Scientist: The target is a LAGLIDADG endonuclease from Bacillaceae: MITIERVSKVLNHFNIAFTENAVIGLLATWILEKSPRIENGYYSRNTKYGYSVNVDSLMNFLLNRGFTEKEIKEIISA

The starting antibody Fv, numbered sequentially along each chain, is: VH: QVQLVQSGAEVKKPGSSVKVSCEASGVTSSGNVTSWVRQAPGQGLEWMGGILQMFRIANYAQKFQGRVTITADGLTSTVYMELSRLRSEDTAVYFCARPTGGDEYILFIFDIWGQGTMVTVSA VL: DIQMTQSPSSLSASVGDRVTITCRASQSVYIDLNWYQQKPGKAPSLLIFSASDLASGVPSRFSGSGSGTDFTLTISSLQPEDFATYYCQQDYQSPATFGQGTKVEIK

This is the structural model for those sequences.
Amino acid sequence: MITIERVSKVLNHFNIAFTENAVIGLLATWILEKSPRIENGYYSRNTKYGYSVNVDSLMNFLLNRGFTEKEIKEIISA
Amino acid sequence: QVQLVQSGAEVKKPGSSVKVSCEASGVTSSGNVTSWVRQAPGQGLEWMGGILQMFRIANYAQKFQGRVTITADGLTSTVYMELSRLRSEDTAVYFCARPTGGDEYILFIFDIWGQGTMVTVSA
Amino acid sequence: DIQMTQSPSSLSASVGDRVTITCRASQSVYIDLNWYQQKPGKAPSLLIFSASDLASGVPSRFSGSGSGTDFTLTISSLQPEDFATYYCQQDYQSPATFGQGTKVEIK
């Protein structure tokens, strides 16, 4: 899994220019898929555990936008 | 508060298409997301797809892929759902819905609903 | 797809009764389970999100519990306005899927 904060930074690197709220929108449409809730994840009102993102869905999203697996892995791991 | 108002009921023949509109009014938040959910008579609820309106990026349930198109008009805050190659089993009430508005994001829920649009497909 | 199975399909109860509706997912959805109420001729309305959190304006007689595969909606003291059909819905994995519904009738 990967945090919503980290996803927004990754997408910003690739000039997709998403905020954390935009990443929330991608999750809410299932363009990105969530992972199981995590402690200290993105805060949701009245829950103990926050949201996080399935890293494979982020990989697929970026691959479908024409980036290479190598480019994507370098940024995700940085 | 956001209100979702949908276009009126439609009667269609098999093989045709239908385009249902969903207009948001009231205070809207950035990154608006609108989903489409249908309910056949006497049946449960079925998610069809959704759109991230700001970026006009849509995603569809596999069952409807290739037949459904969801689009947005940024100027009027209107979202459209078009379903093609209609069959009798597409007879249903079609709802637009969105997650909680304002600054509180409660993801993956349908809190604000349109009134529903009945689409009847018959020969 | 994750299948959601509700039990019972319908029930009759008297005003003041405690009503319990269950929902079972075909695989773990963790706490990503929501409950809706739908009255005839109306759109659904959200009751419970994240398994146990009450939506805004929902009376405290409604509560939700569970995690993983087994979830429960409880109405502690049934009121006449609670006559409706109730749906669970998972939002863990696309596509969102709903239970088949539970119709609650007031005796």

Colleague: All structures and binding outcomes here are predicted rather than measured.

Scientist: Where does VH Phe108Tyr with VL Ile31Val belong: stronger binder, weaker binder, or no change?

Colleague: No predicted change. In CDR-H3, the tyrosine hydrogen-bonds to the backbone of target Ala28 but gives up phenylalanine's packing against Leu27, Lys34 and Tyr51, and the pose shifts. In CDR-L1, valine keeps isoleucine's contact with target Arg37.

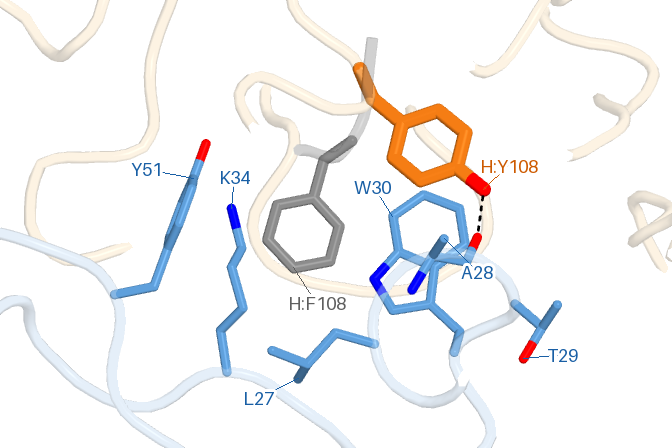
VH Phe108Tyr, old side chain gray and new orange, with target residues including Leu27, Ala28 and Trp30 in blue. Only one of the repeated predictions is pictured each time, with dashes for its possible hydrogen bonds; a bond that most other predictions lack is treated as absent in the text.

Scientist: Does VH Phe108Tyr with VL Ile31Leu strengthen or weaken the complex?

Colleague: Neither, as modelled. Tyrosine makes the same trade, while leucine reaches target Tyr49 as well as Arg37. The starting design remains the incumbent.

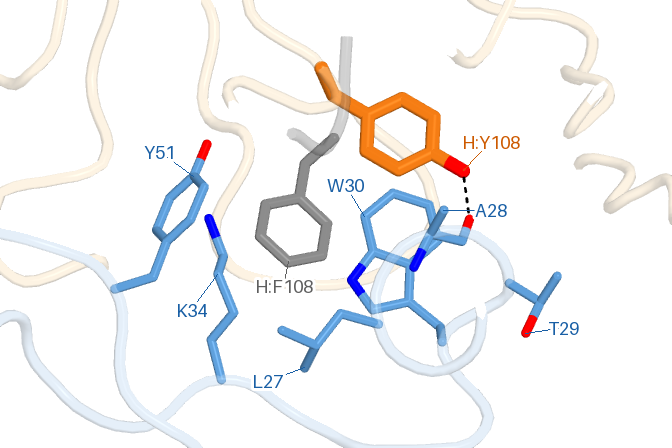
VH Phe108Tyr beside target Ala28, Trp30 and Tyr51.

Scientist: Do VH Val33Ala and VL Asp53Glu improve, impair or maintain binding?

Colleague: They are predicted to maintain it. Alanine in CDR-H1 only grazes target Gly25, Ala28 and Thr29, where valine packs, so that packing seems dispensable. The CDR-L2 position goes from marginal contact to nothing steady.

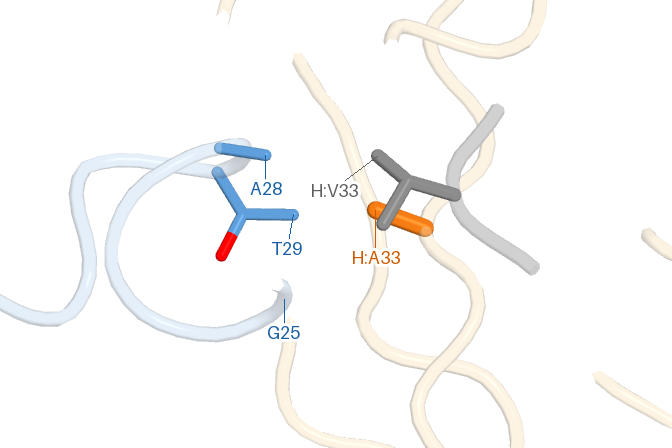
VH Val33Ala with target Gly25, Ala28 and Thr29.

Scientist: Would you expect VH Glu104Asp with VL Phe49Gln to help engagement?

Colleague: No, predicted engagement is unaffected. The shorter CDR-H3 acid loses the salt bridge to target Arg45, apparently at little cost. Either framework residue at VL 49 merely brushes that arginine.

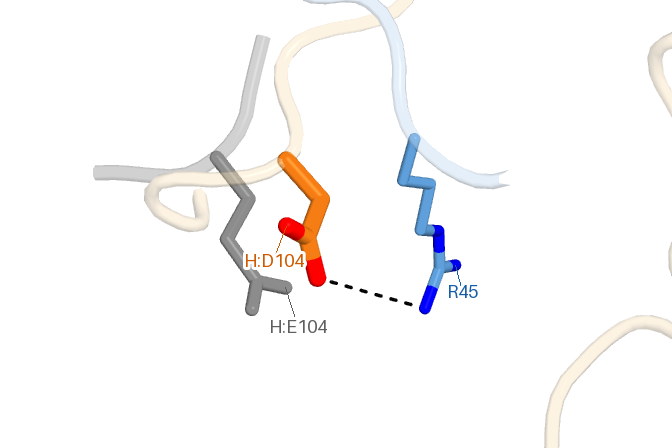
VH Glu104Asp with target Arg45.

Scientist: True or false: the variant with VH Phe108Leu and VL Phe49Ile binds less tightly than the incumbent.

Colleague: False; computed binding is roughly equal. Leucine retains target Leu27 and Ala28 while losing Trp30, Lys34 and Tyr51, suggesting that a smaller hydrophobe suffices. VL Ile49 makes no lasting contact.

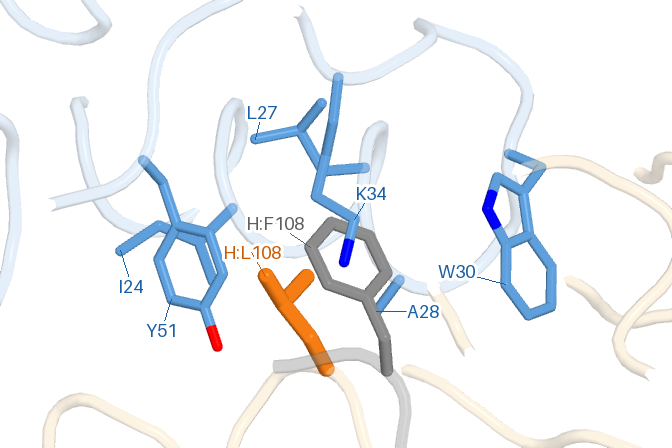
VH Phe108Leu among target Leu27, Ala28, Trp30 and Tyr51.

Scientist: Is VH Asn59Leu with VH Tyr105Leu stronger, weaker or unchanged?

Colleague: Far weaker, by prediction. In the incumbent, Asn59 in CDR-H2 hydrogen-bonds to the backbone of target Thr29 and Trp30, and Tyr105 in CDR-H3 rests against target Asn21 and Ile24. Leucine's side chain cannot form those bonds, but the variant cannot be placed reliably, and neither change is isolated.

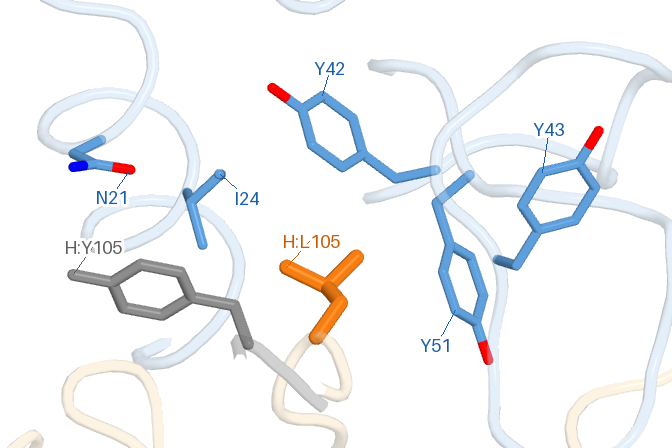
VH Tyr105Leu with target Asn21, Ile24 and Tyr43.

Scientist: Does VH Leu52Trp strengthen or weaken the complex?

Colleague: It is predicted to do neither. This CDR-H2 residue stays against target Gly25 and exchanges Leu26 for Ala22. There seems to be room for a large ring, but no reward.

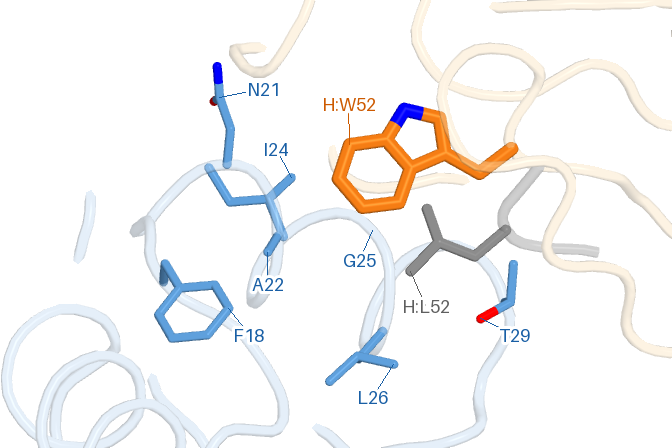
VH Leu52Trp near target Ala22, Gly25 and Leu26.

Scientist: What is your estimate for VH Tyr105Asn with VL Ser94Gly: improved, impaired or maintained?

Colleague: Predicted binding improves, and this becomes the incumbent. VH Asn105 gives up tyrosine's packing against target Asn21 and Ile24, just skimming Tyr43. In CDR-L3, glycine replaces serine's contact with target Trp30 with a backbone hydrogen bond to Glu33, and nearby VL Tyr92 gains target Lys34. Glycine's flexibility may let the loop settle, though either change could be responsible.

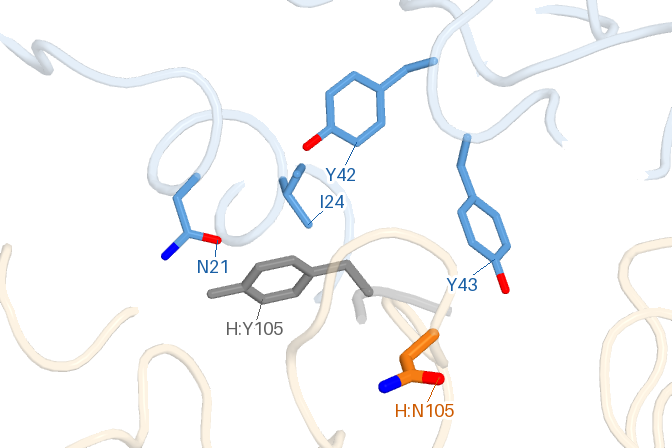
VH Tyr105Asn with target Asn21, Ile24 and Tyr43.

Scientist: Should VH Asn59Ile with VH Glu104Tyr help the binder engage?

Colleague: No, it is expected to hinder engagement greatly. Isoleucine touches target Thr29 and Trp30 without asparagine's hydrogen bonds. The pose shifts, and VH Val33 loses target Gly25 and Ala28. VH 104 has no steady contact before or after, so the lost bonds are the likelier cause.

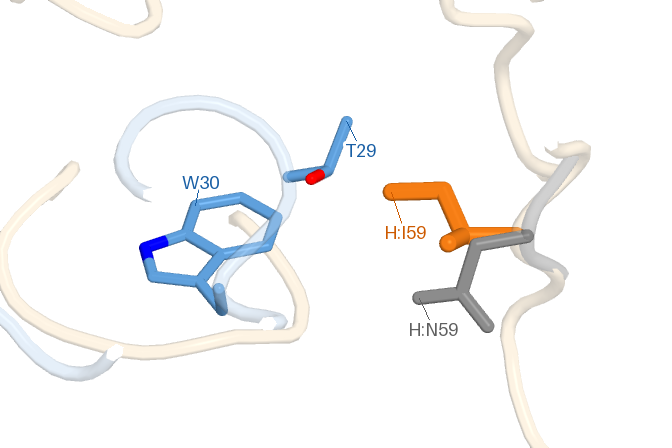
VH Asn59Ile with target Thr29 and Trp30, the old binder superimposed on the new pose.

Scientist: True or false: VH Phe108Tyr alone binds less tightly than the incumbent.

Colleague: False; predicted binding is similar. The ring keeps target Leu27, Ala28 and Lys34 and swaps Tyr51 for Trp30, so the added hydroxyl appears tolerated.

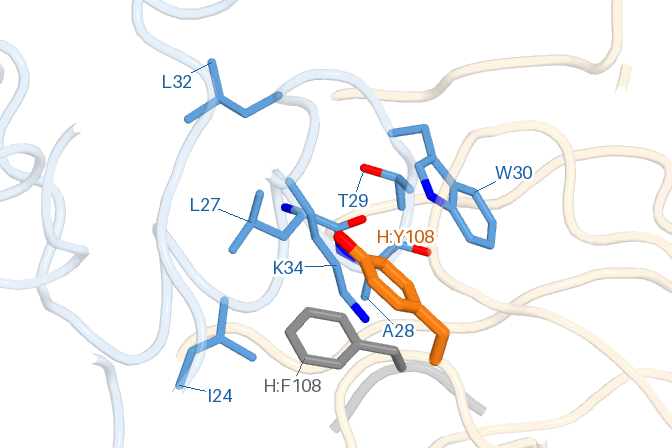
VH Phe108Tyr among target Leu27, Ala28, Trp30 and Lys34.

Scientist: How would you sort VL Tyr92Asp: stronger, weaker or no change?

Colleague: No change in modelled binding. This CDR-L3 position trades packing along target Lys34, Ser35 and Pro36 for a salt bridge to Arg37, while VL Gly94 loses its bond to target Glu33. Gains and losses may cancel.

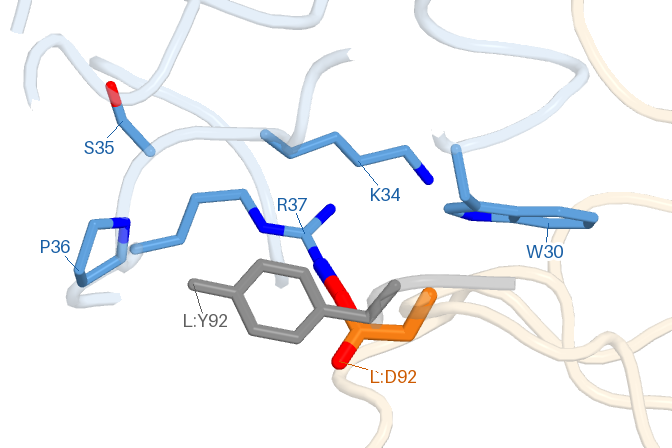
VL Tyr92Asp with target Lys34, Ser35, Pro36 and Arg37.

Scientist: Do VL Asp32Asn and VL Ala96Glu strengthen or weaken the complex?

Colleague: They weaken it in the prediction. Neutralizing Asp32 in CDR-L1 removes salt bridges to target Lys34 and Arg37. Glu96 in CDR-L3 keeps alanine's contact with target Trp30 and adds a hydrogen bond to it, and the pose moves. The lost charge pairing is a plausible cause, although the glutamate could contribute.

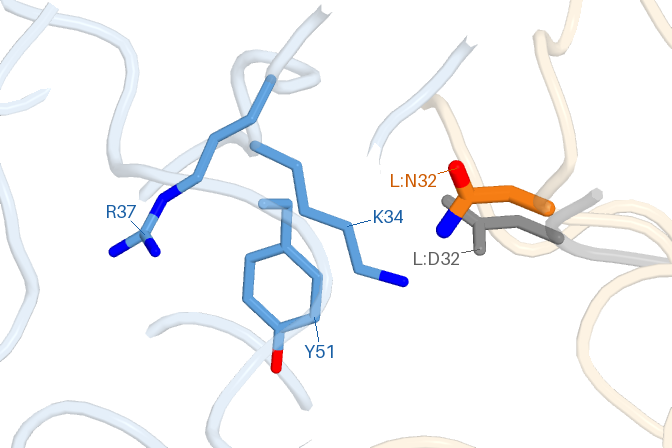
VL Asp32Asn with target Lys34, Arg37 and Tyr51.

Scientist: Would VH Ala58Arg with VH Phe108Tyr improve, impair or maintain binding?

Colleague: It impairs predicted binding. Tyrosine keeps phenylalanine's contacts, and arginine in CDR-H2, like alanine, hardly reaches target Ile31. Since the tyrosine alone is neutral, suspicion falls on arginine or the combination, but the contacts do not explain why.

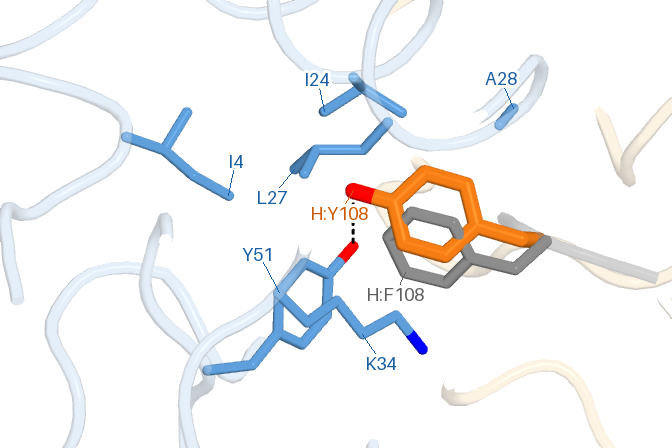
VH Phe108Tyr beside target Leu27, Ala28, Lys34 and Tyr51.

Scientist: Would you expect VH Asn32His to help?

Colleague: No, modelled engagement seems unaffected. Neither residue at this CDR-H1 position holds a contact with the target.

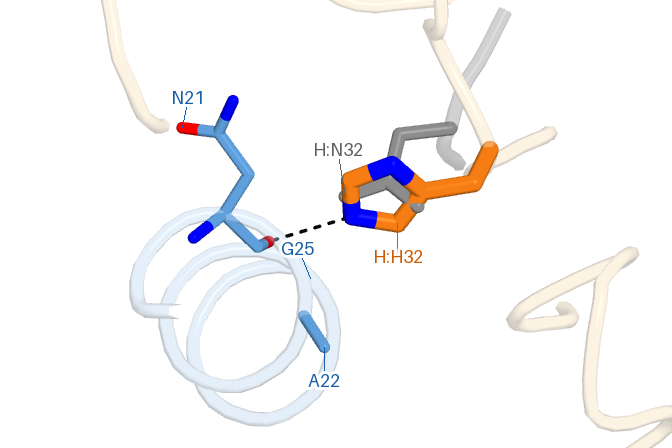
VH Asn32His with target Asn21, Ala22 and Gly25.

Scientist: True or false: VH Gly50Lys binds less tightly than the incumbent.

Colleague: True, predicted binding is far weaker. This CDR-H2 glycine lies just within reach of target Thr29, and with lysine no dependable pose emerges. There may be no space for a long, charged side chain.

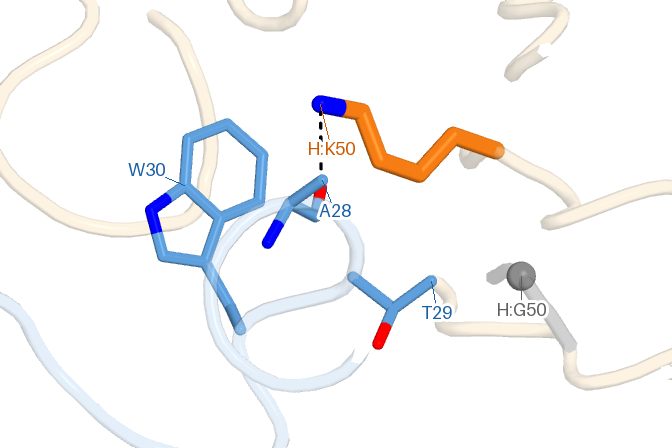
VH Gly50Lys with target Ala28, Thr29 and Trp30.

Scientist: Stronger, weaker or unchanged for VH Asn59Phe with VL Ser50Asn?

Colleague: Much weaker, as computed, and the binding arrangement is uncertain. In the incumbent, VH Asn59 bonds to the target backbone and touches Ile31, whereas Ser50 in CDR-L2 only grazes target Arg37 and Tyr51. Every hydrophobic replacement of VH Asn59 accompanies a large loss, which suggests its amide matters, though each comes with another change.

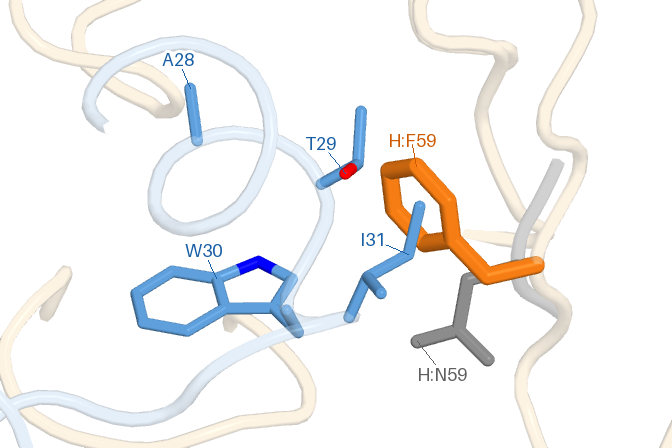
VH Asn59Phe with target Thr29, Trp30 and Ile31, the variant superimposed on the earlier design's pose.

Scientist: Does VH Asp103Thr with VL Ala96Arg strengthen or weaken the complex?

Colleague: It strengthens the predicted complex, and both changes are kept. Where alanine touches target Trp30, the long arginine donates a hydrogen bond to the backbone of Leu27. Threonine in CDR-H3 brushes target Asn21, whereas aspartate has no steady partner. The pose shifts: VL Gln93 gains target Glu33, and VH Asn59 loses its bond to target Thr29 but packs against Trp30. Arginine's reach may help, but the credit cannot be separated.

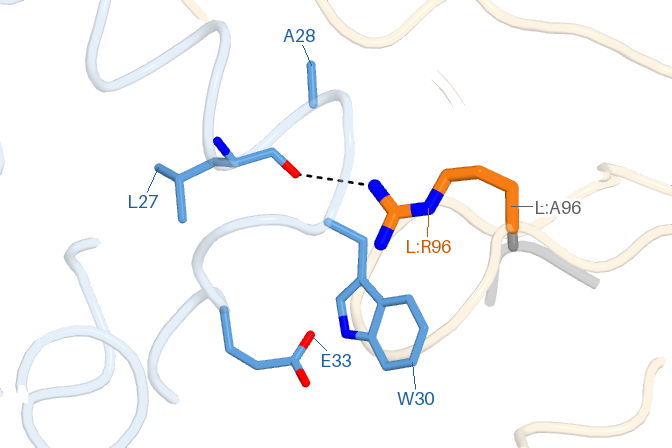
VL Ala96Arg with target Leu27, Ala28, Trp30 and Glu33.

Scientist: Estimate whether VH Ile57Met improves, impairs or maintains binding.

Colleague: It is expected to improve binding and joins the incumbent. In CDR-H2, isoleucine contacts target Leu26, Ile31 and Phe61, while methionine keeps only Phe61. Its flexible, sulfur-bearing chain may suit that aromatic ring, but the contacts alone do not explain the gain.

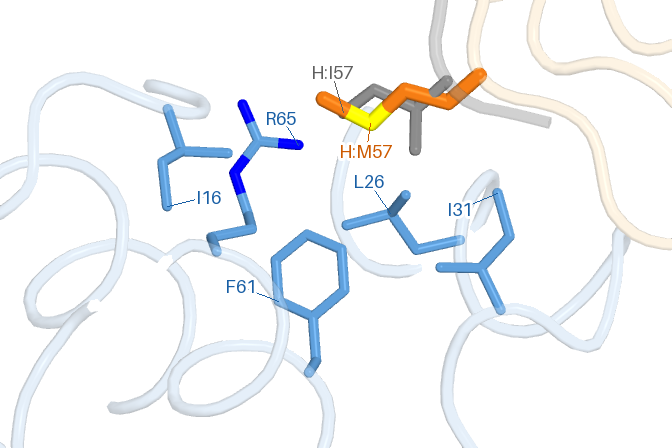
VH Ile57Met with target Leu26, Ile31 and Phe61.

Scientist: Which design is best overall?

Colleague: The one carrying VH Ile57Met, Asp103Thr and Tyr105Asn with VL Ser94Gly and Ala96Arg. It is predicted to bind far better than the start, with a confidently modelled interface: VH: QVQLVQSGAEVKKPGSSVKVSCEASGVTSSGNVTSWVRQAPGQGLEWMGGILQMFRMANYAQKFQGRVTITADGLTSTVYMELSRLRSEDTAVYFCARPTGGTENILFIFDIWGQGTMVTVSA VL: DIQMTQSPSSLSASVGDRVTITCRASQSVYIDLNWYQQKPGKAPSLLIFSASDLASGVPSRFSGSGSGTDFTLTISSLQPEDFATYYCQQDYQGPRTFGQGTKVEIK

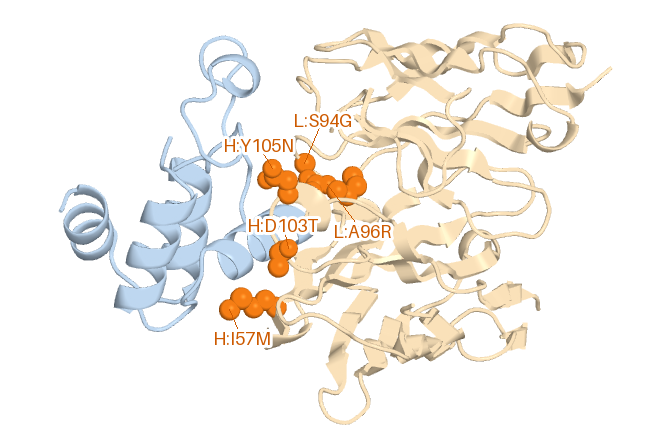
The final complex, target pale blue and binder pale orange, with side chains that differ from the start as orange spheres.

Scientist: What does this target want from a binder?

Colleague: The predictions favor hydrogen bonds to its backbone, from asparagine at VH 59 to target Trp30 and from arginine at VL 96 to target Leu27. They favor acids facing its basic loop, with VL Asp32 pairing with target Lys34 and Arg37, and VL Asp91 with Lys34. Methionine at VH 57 suits target Phe61, while VH 108 accepts phenylalanine, tyrosine or leucine by target Leu27 and Ala28. VL Gly94 with VH Asn105 is favored as a pair, as is VL Arg96 with VH Thr103.

They argue against lysine at VH 50 and, less directly because those changes come paired, against hydrophobes at VH 59, arginine at VH 58 and removing the charge at VL 32.